Engineer: A lone phenylalanine sits in a loop of this otherwise largely helical site, on a protein annotated as superoxide dismutase from Euacanthomorphacea.

The target sequence is: MERMQGEGEVDHLERPSPLTDKERVMIQDSWGKVYQNCDDAGVAILVRLFVNFPSSKQYFSQFKHIEDQEELEKSPQLRKHARRVMNAINTVVESLENSEKTTSVLQVVGKAHALRHKVEPVYFKILNGVILEVLAEAFSEVMTAEVAAAWTKLFASLYCTITAVYEELGWKKHSTSTG

The starting minibinder, 94 residues long, is: MSVADKIIEGFKEVMKGFELEPESKVIIYELEYLLDSGESSLEEVGEAIELMGRDFGKARFAIALTKVVKLYAEEESARRAAEDFIRELRRLLQ

Predicted complex (target, then binder):
């Protein structure tokens, strides 16, 4: 069985069906509990991302020179960025009753990363996995199996929206030199 | 307090009493990040945000406000222009 991944190409997940009302409520209720005291979780997410996927760190001029995990954890700049990440998730969660708004928010995020930061879209998929791991660990009573499944479905949908933005923009990883 | 913090605080103060669209919120987060990176001028940040939000109307106000806040921070004469622009922005945001 081969496990080949095309390099420099965007992986296309099949778009899941729309969230049910029950799934949306589970996401919003669980998020409400997480967001009340989320600074440490946000830091844990970014630290785990940078430690486990160091290539992701190279897009951040503020952090790319920091090799030590404890130094990352204590960085005021990392904590500030973690807050932005958590606030962006909150904005998405607050918009879930209006799918057009959710899509529009993700289009802004996708355009910024594709055009300004030149970030490969797969890093959104990686980030989503790290978020779920950390939330399941830090909020285990809230993140039951059913709730985690709803979040997984949401993140798959968000990733599909991001990859659609990248394709619309014609984004391509830099190819080798040609004439 | 960094220049980025001062600009964001000024923007939040101007927008106090307005309900921000979700798109505008994430544009503000991107603005904050770009300013914190330290490698972009306020003009470059404004251009990037305008490009990101071209289709969403409300983002244009955030971009224009960033330019106004930059002028306000640098010159006193720009303070009056900033006040006039803030008044117009509030009209357009309803």
């Amino acid at each position: 069985m081969e496990r080949m991944q095309g390099e420099g190409e965007v992986d296309h997940l099949e778009r899941p069906s729309p969230l049910t009302d029950k799934e949306r409520v589970m996401i919003q209720d669980s998020w409400g509990k997480v967001y009340q005291n989320c600074d440490d979780a946000g830091v844990a997410i970014l630290v785990r991302l940078f430690v486990n996927f160091p290539s992701s760190k190279q897009y951040f001029s503020q952090f790319k020179h920091i090799e030590d995990q404890e130094e990352l954890e204590k960085s005021p700049q990392l904590r500030k960025h973690a807050r932005r990440v958590m606030n962006a998730i909150n904005t998405v969660v607050e918009s879930l009753e209006n799918s057009e708004k959710t899509t529009s928010v993700l289009q802004v995020v996708g355009k910024a990363h594709a055009l300004r930061h030149k970030v490969e879209p797969v890093y959104f998929k990686i980030l989503n996995g790290v978020i779920l791991e950390v939330l399941a660990e830090a909020f285990s009573e809230v993140m039951t199996a059913e709730v985690a499944a709803a979040w997984t479905k949401l993140f798959a949908s968000l990733y599909c929206t991001i990859t659609a933005v990248y394709e619309e923009l014609g984004w391509k990883k830099h190819s080798t030199s040609t004439g | 307090m960094s220049v980025a913090d001062k600009i964001i605080e000024g923007f939040k103060e101007v927008m106090k009493g307005f309900e921000l669209e979700p798109e505008s919120k994430v544009i503000i987060y991107e603005l904050e990040y770009l300013l914190d990176s330290g490698e972009s001028s306020l003009e470059e940040v404004g251009e990037a945000i305008e490009l990101m939000g071209r289709d969403f109307g409300k983002a244009r106000f955030a971009i224009a406000l960033t330019k106004v806040v930059k002028l306000y921070a640098e010159e006193e004469s720009a303070r009056r222009a900033a006040e006039d622009f803030i008044r117009e922005l509030r009209r357009l945001l309803q």

Analyst: Every structure and effect here comes from computational prediction, and none is measured. Each candidate carries one binder mutation and is compared with the incumbent, the best design so far.

Engineer: Is the proline 22 to aspartate candidate going to bind worse?

Analyst: Yes, it is predicted to. In the binder's second helix, Pro22 rests against target Lys101. Aspartate might seem to suit a lysine, but the complex loses any reliable arrangement, so the ring's shape or rigidity may matter more.

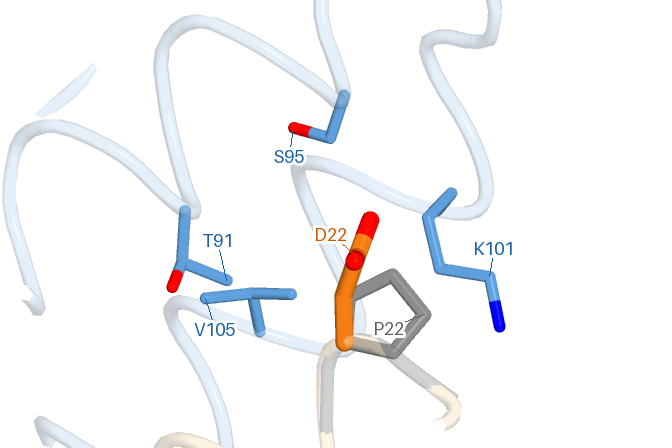
Proline 22 to aspartate, with the old side chain gray, the new one orange, and target Thr91, Ser95, Lys101 and Val105 blue. These views use one predicted model apiece and draw its polar contacts as dashes; some don't hold up in repeat predictions, and the text doesn't count them.

Engineer: How does tyrosine 33 to arginine look for binding?

Analyst: Poor; predicted binding deteriorates. Tyr33, further along that helix, nestles among target Phe60, His81, Arg84 and His117. With arginine, the binder's placement becomes uncertain, plausibly because aromatic packing gives way to a positive charge beside target Arg84.

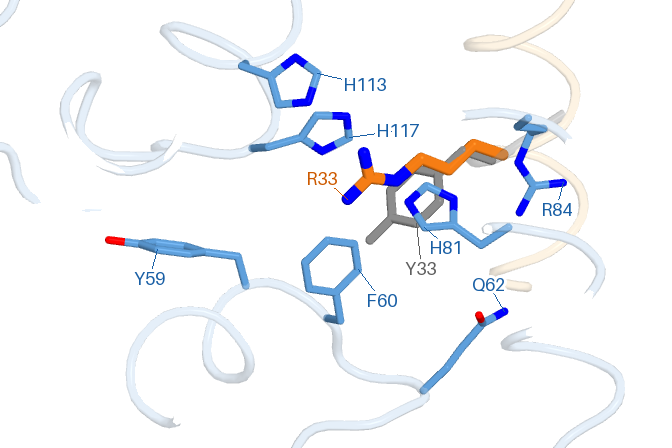
Tyrosine 33 to arginine, with target Phe60, His81, Arg84 and His117.

Engineer: Should serine 37 to histidine go into affinity maturation?

Analyst: No; it seems to undermine modelled binding. Ser37, late in the second helix, only grazes target Ser61. Histidine yields no dependable docking, perhaps because its ring is too bulky beside that target loop.

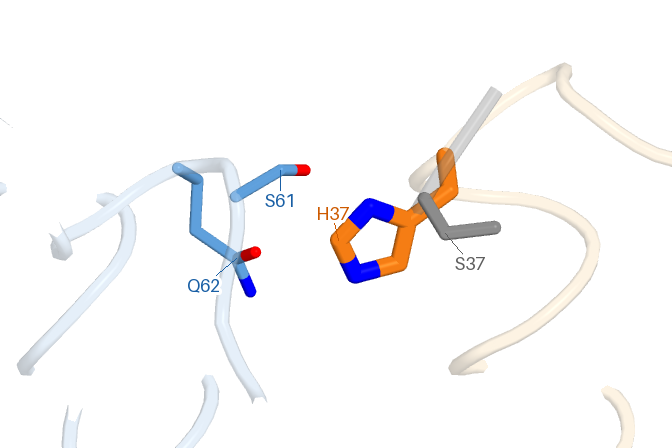
Serine 37 to histidine, with target Ser61 and Gln62.

Engineer: If aspartate 5 to serine is the only difference, does binding remain the same?

Analyst: Yes, it is expected to stay about level. The binder's first helix gives up a salt bridge to target Lys80, which appears dispensable. The starting design remains the incumbent.

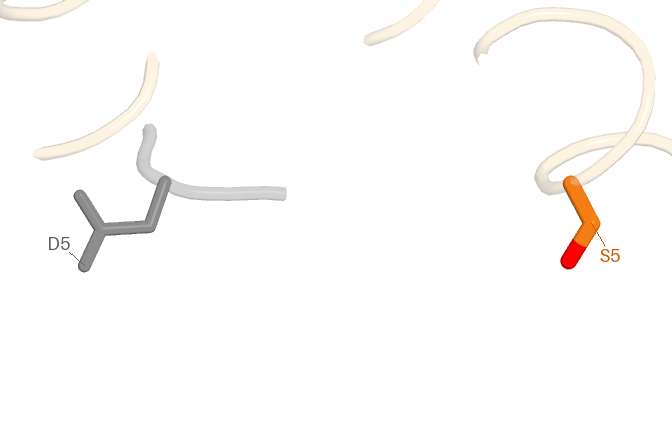
Aspartate 5 to serine, with the old binder laid onto the new pose and no target residue close enough to draw.

Engineer: Will isoleucine 27 to phenylalanine bind worse?

Analyst: No, far better in the prediction, and it becomes the incumbent. Ile27 in the second helix hardly reaches target Val108, whereas phenylalanine packs against it, probably covering that hydrophobic side chain more fully. Binder Pro22 also gains contact with target Ser95, binder Ser37 meets target Gln62, and binder Glu39 hydrogen-bonds to the backbone of target Ser61. Meanwhile, binder Glu23 loses its hydrogen bond to target Ser104 and its contact with Val108, and binder Leu34 leaves target Arg116.

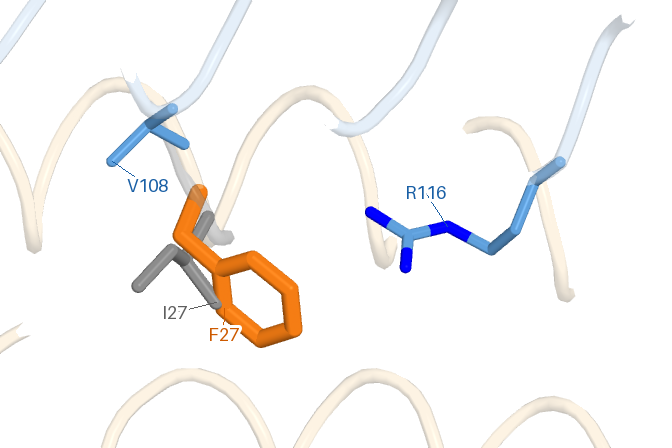
Isoleucine 27 to phenylalanine, with target Val108 and Arg116.

Engineer: How does methionine 1 to leucine look?

Analyst: Very poor; computed binding falls sharply. Neither residue at the binder's tip holds a lasting target contact. Binder Ser37 loses touch with target Gln62, but the contacts don't explain so large a drop.

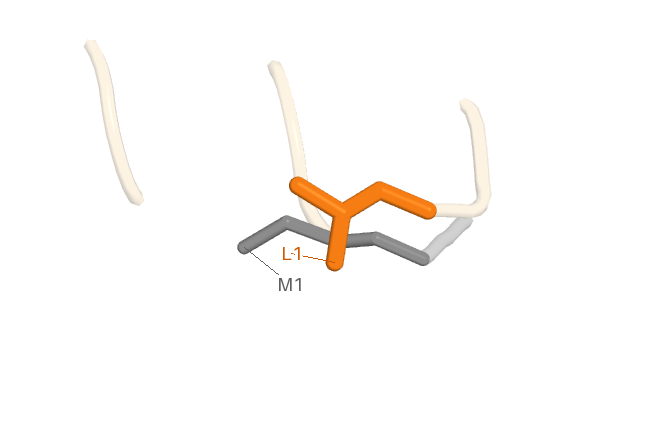
Methionine 1 to leucine, with no target residue near enough to show.

Engineer: Does proline 22 to glutamate belong in affinity maturation?

Analyst: No; it is predicted to undermine binding severely. The incumbent's Pro22 lies against target Ser95 and Lys101, and glutamate leaves no trustworthy pose. Both acidic replacements fare badly, suggesting that either losing proline or adding negative charge is costly here.

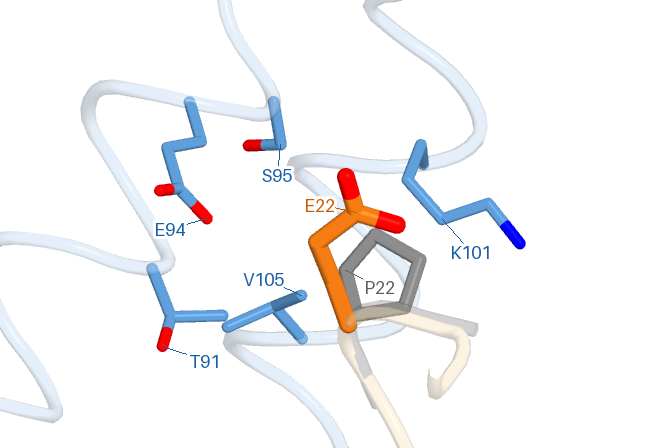
Proline 22 to glutamate, with target Glu94, Ser95 and Lys101.

Engineer: With only glutamate 21 to leucine, does binding stay the same?

Analyst: No, predicted binding decreases greatly. Both side chains, in the loop before the second helix, merely brush target Lys101. However, binder Phe27 loses its packing against target Val108, as does binder Phe56 against target Lys111, so the damage may be indirect.

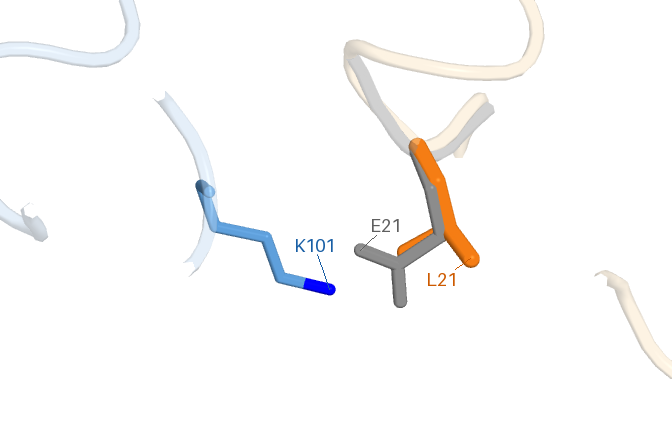
Glutamate 21 to leucine, with target Lys101.

Engineer: Is glutamate 21 to serine going to bind worse?

Analyst: Yes, far worse as modelled. The incumbent's glancing contact with target Lys101 gives way to an uncertain placement of the whole binder. Since neither a greasy nor a small polar residue substitutes, the negative charge may be what counts.

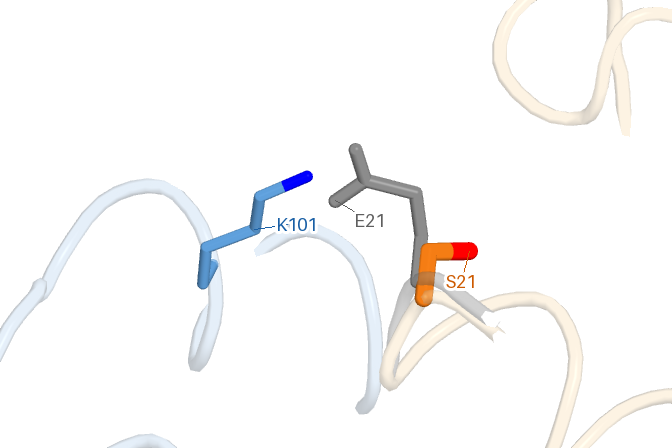
Glutamate 21 to serine, with target Lys101.

Engineer: How does phenylalanine 27 to tyrosine look for binding?

Analyst: Poor; expected binding deteriorates steeply. The ring still meets target Val108, and binder Glu23 regains its hydrogen bond to target Ser104. But binder Pro22 parts from target Ser95, and binder Met52 from target Val108. The added hydroxyl may be awkward to accommodate in this hydrophobic patch.

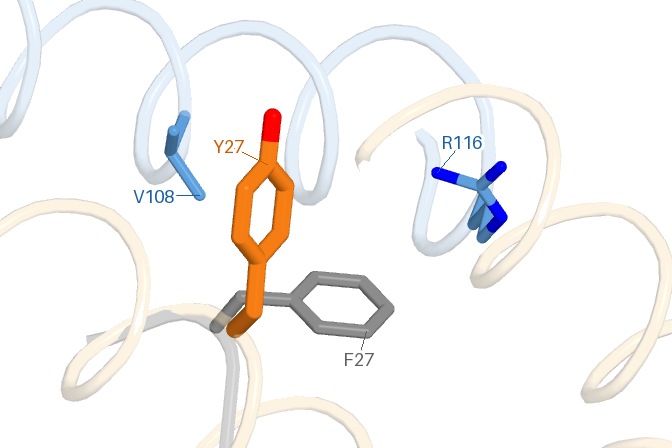
Phenylalanine 27 to tyrosine, with target Val108 and Arg116.

Engineer: Should glutamate 23 to proline go into affinity maturation?

Analyst: No; it seems to weaken computed binding drastically. Binder Glu23 sits against target Ser104 and Val105, while the proline candidate has no convincing bound position. Proline removes the charge and constrains the backbone, which could distort the start of the second helix.

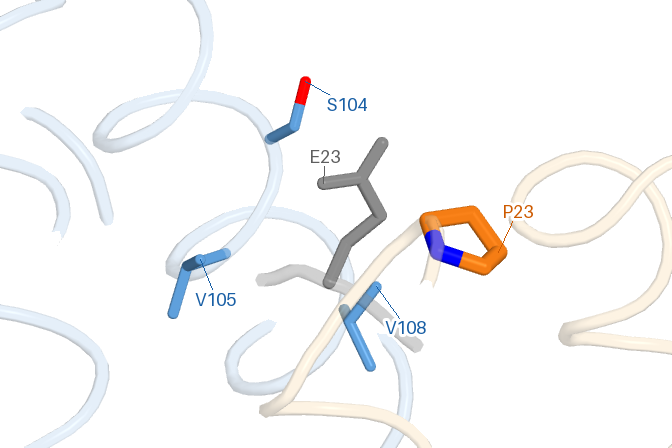
Glutamate 23 to proline, laid onto the earlier design's pose, with target Ser104, Val105 and Val108.

Engineer: If glutamate 23 to phenylalanine is the sole change, does binding hold steady?

Analyst: No, a large decrease is predicted. The ring keeps contact with target Ser104 and trades Val105 for Val108. Binder Ser40 gains a hydrogen bond to target Arg116, but binder Glu30 loses one to target His117, and binder Ser37 leaves target Gln62. Touching target Val108 is apparently not enough in itself.

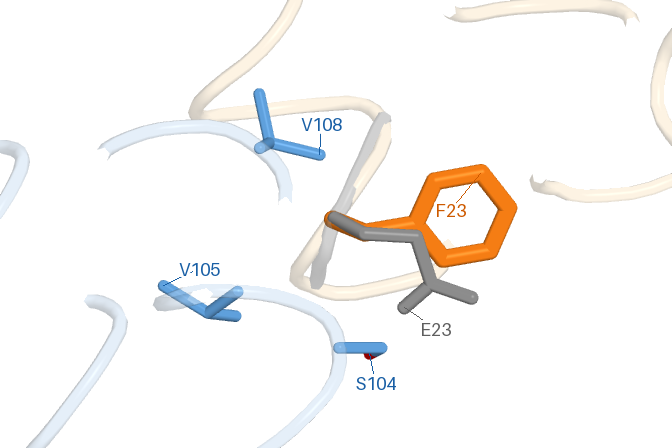
Glutamate 23 to phenylalanine, with target Ser104, Val105 and Val108.

Engineer: Will the aspartate 36 to tryptophan candidate bind worse?

Analyst: Yes, much worse by prediction. Asp36 in the second helix forms salt bridges with target Lys80 and Arg84. Tryptophan leaves the docking unresolved, probably because a bulky neutral ring cannot pair with those positive charges.

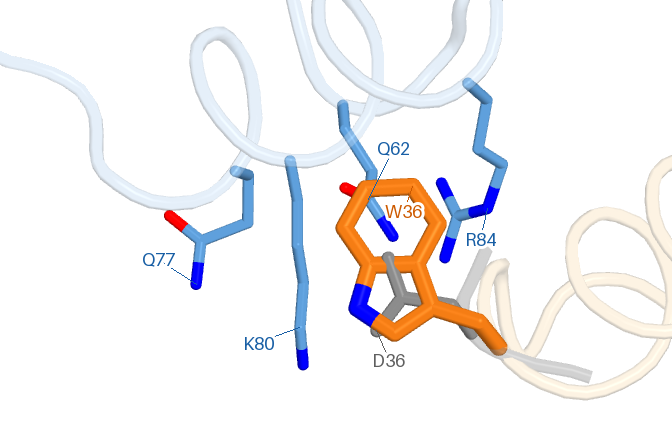
Aspartate 36 to tryptophan, with target Gln62, Gln77, Lys80 and Arg84.

Engineer: How does methionine 52 to phenylalanine look?

Analyst: Promising: predicted binding improves, and this becomes the incumbent, retaining Phe27. Old and new residues both reach target Val108 from the binder's third helix, and neighbouring binder Phe56 gains contact with target Ser104. A rigid ring may fill the space better than flexible methionine.

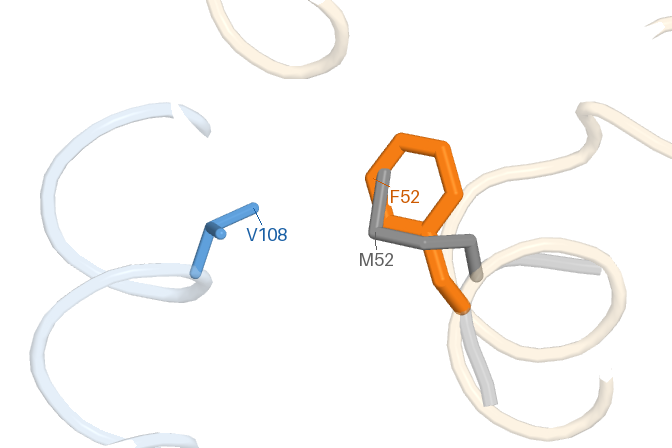
Methionine 52 to phenylalanine, with target Val108.

Engineer: Is phenylalanine 56 to valine one for affinity maturation?

Analyst: No; modelled binding suffers badly. Phe56 in the third helix spreads across target Ser104, Gln107, Val108 and Lys111. Valine keeps no consistent contact, presumably being too short. Binder Val26 picks up target Val109, but binder Glu30 loses its salt bridge to target Arg116.

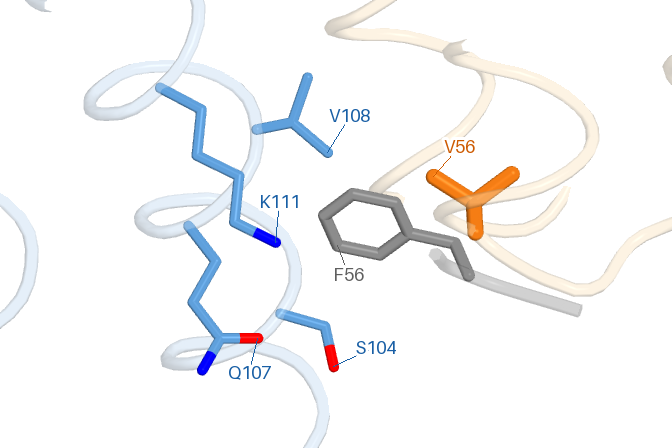
Phenylalanine 56 to valine, with target Ser104, Gln107, Val108 and Lys111.

Engineer: With phenylalanine 56 to tryptophan alone, is binding unchanged?

Analyst: No, it is expected to decrease. Tryptophan still covers target Gln107, Val108 and Lys111, and hydrogen-bonds to Ser104. A like-charge approach between binder Lys58 and target Lys101 also disappears. These contacts don't account for the decline, though the larger ring may fit less comfortably.

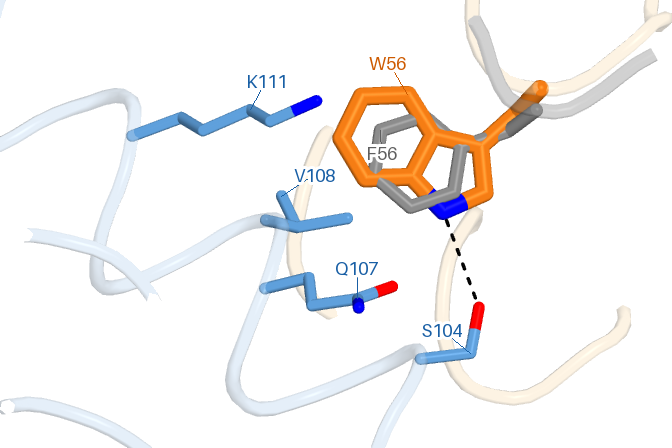
Phenylalanine 56 to tryptophan, with target Ser104, Gln107, Val108 and Lys111.

Engineer: Is glutamate 23 to tyrosine going to bind worse?

Analyst: Yes, the prediction is weaker binding. Tyrosine keeps target Ser104 and adds Val105, but forfeits the salt bridge that this incumbent's Glu23 makes with target Lys101. Binder Glu21 loses its bridge to that lysine too, while binder Pro22 and Phe56 leave target Ser95 and Gln107, respectively. A new bridge from binder Glu32 to target Arg84 apparently cannot compensate.

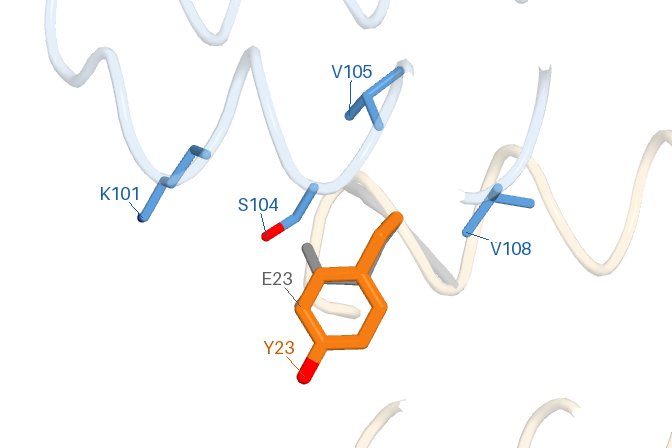
Glutamate 23 to tyrosine, with target Lys101, Ser104, Val105 and Val108.

Engineer: How does threonine 66 to isoleucine look for binding?

Analyst: Promising: computed binding improves, making this the incumbent. Neither residue, in the binder's fourth helix, steadily touches the target, so contacts offer no explanation. Isoleucine might stabilize the binder's own fold.

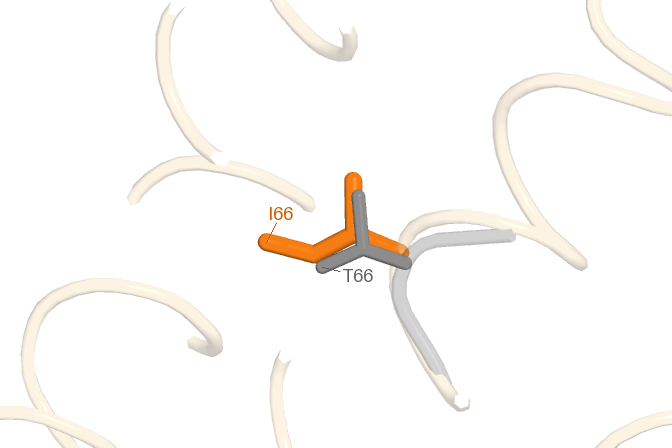
Threonine 66 to isoleucine, with no target residue within drawing range.

Engineer: Which design comes out best overall?

Analyst: The one combining isoleucine 27 to phenylalanine, methionine 52 to phenylalanine and threonine 66 to isoleucine. It is predicted to bind far better than the start, with a confidently modelled interface.

Its sequence is: MSVADKIIEGFKEVMKGFELEPESKVFIYELEYLLDSGESSLEEVGEAIELFGRDFGKARFAIALIKVVKLYAEEESARRAAEDFIRELRRLLQ

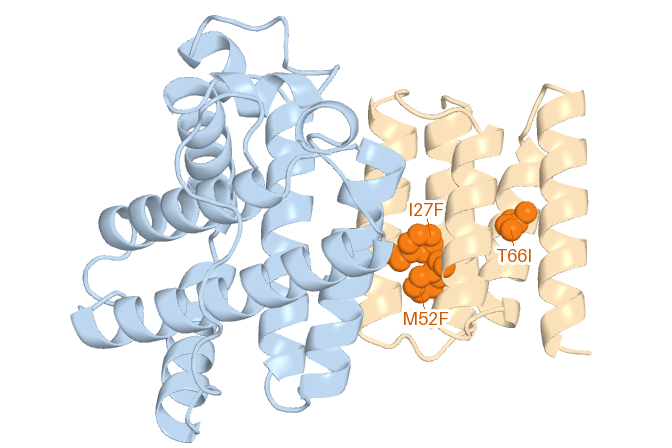
The whole final complex, with the target pale blue, the binder pale orange, and side chains that differ from the start as orange spheres.

Engineer: What does this target want from a binder?

Analyst: The predictions favor hydrophobic packing around target Val108, supplied by binder Val26, Phe27, Phe52 and Phe56. Phenylalanine beats the alternatives tried at the latter three positions. They also favor binder Tyr33 among target Phe60, His81, Arg84 and His117, and binder Pro22 against target Ser95 and Lys101.

Around that packing, acidic side chains meet the target's positive charges: binder Glu21 and Glu23 pair with target Lys101, and binder Asp36 with target Lys80 and Arg84. Binder Glu30 and Asp55 bridge to target Arg116 and Lys111, respectively, though no mutation tests them.

In the binder, the predictions argue against replacing the acids at 21, 23 or 36, putting an acid at 22, arginine at 33 or histidine at 37, adding a hydroxyl at 27, and shrinking or enlarging Phe56. Away from the interface, they favor binder Met1 and Ile66, for reasons the contacts leave open.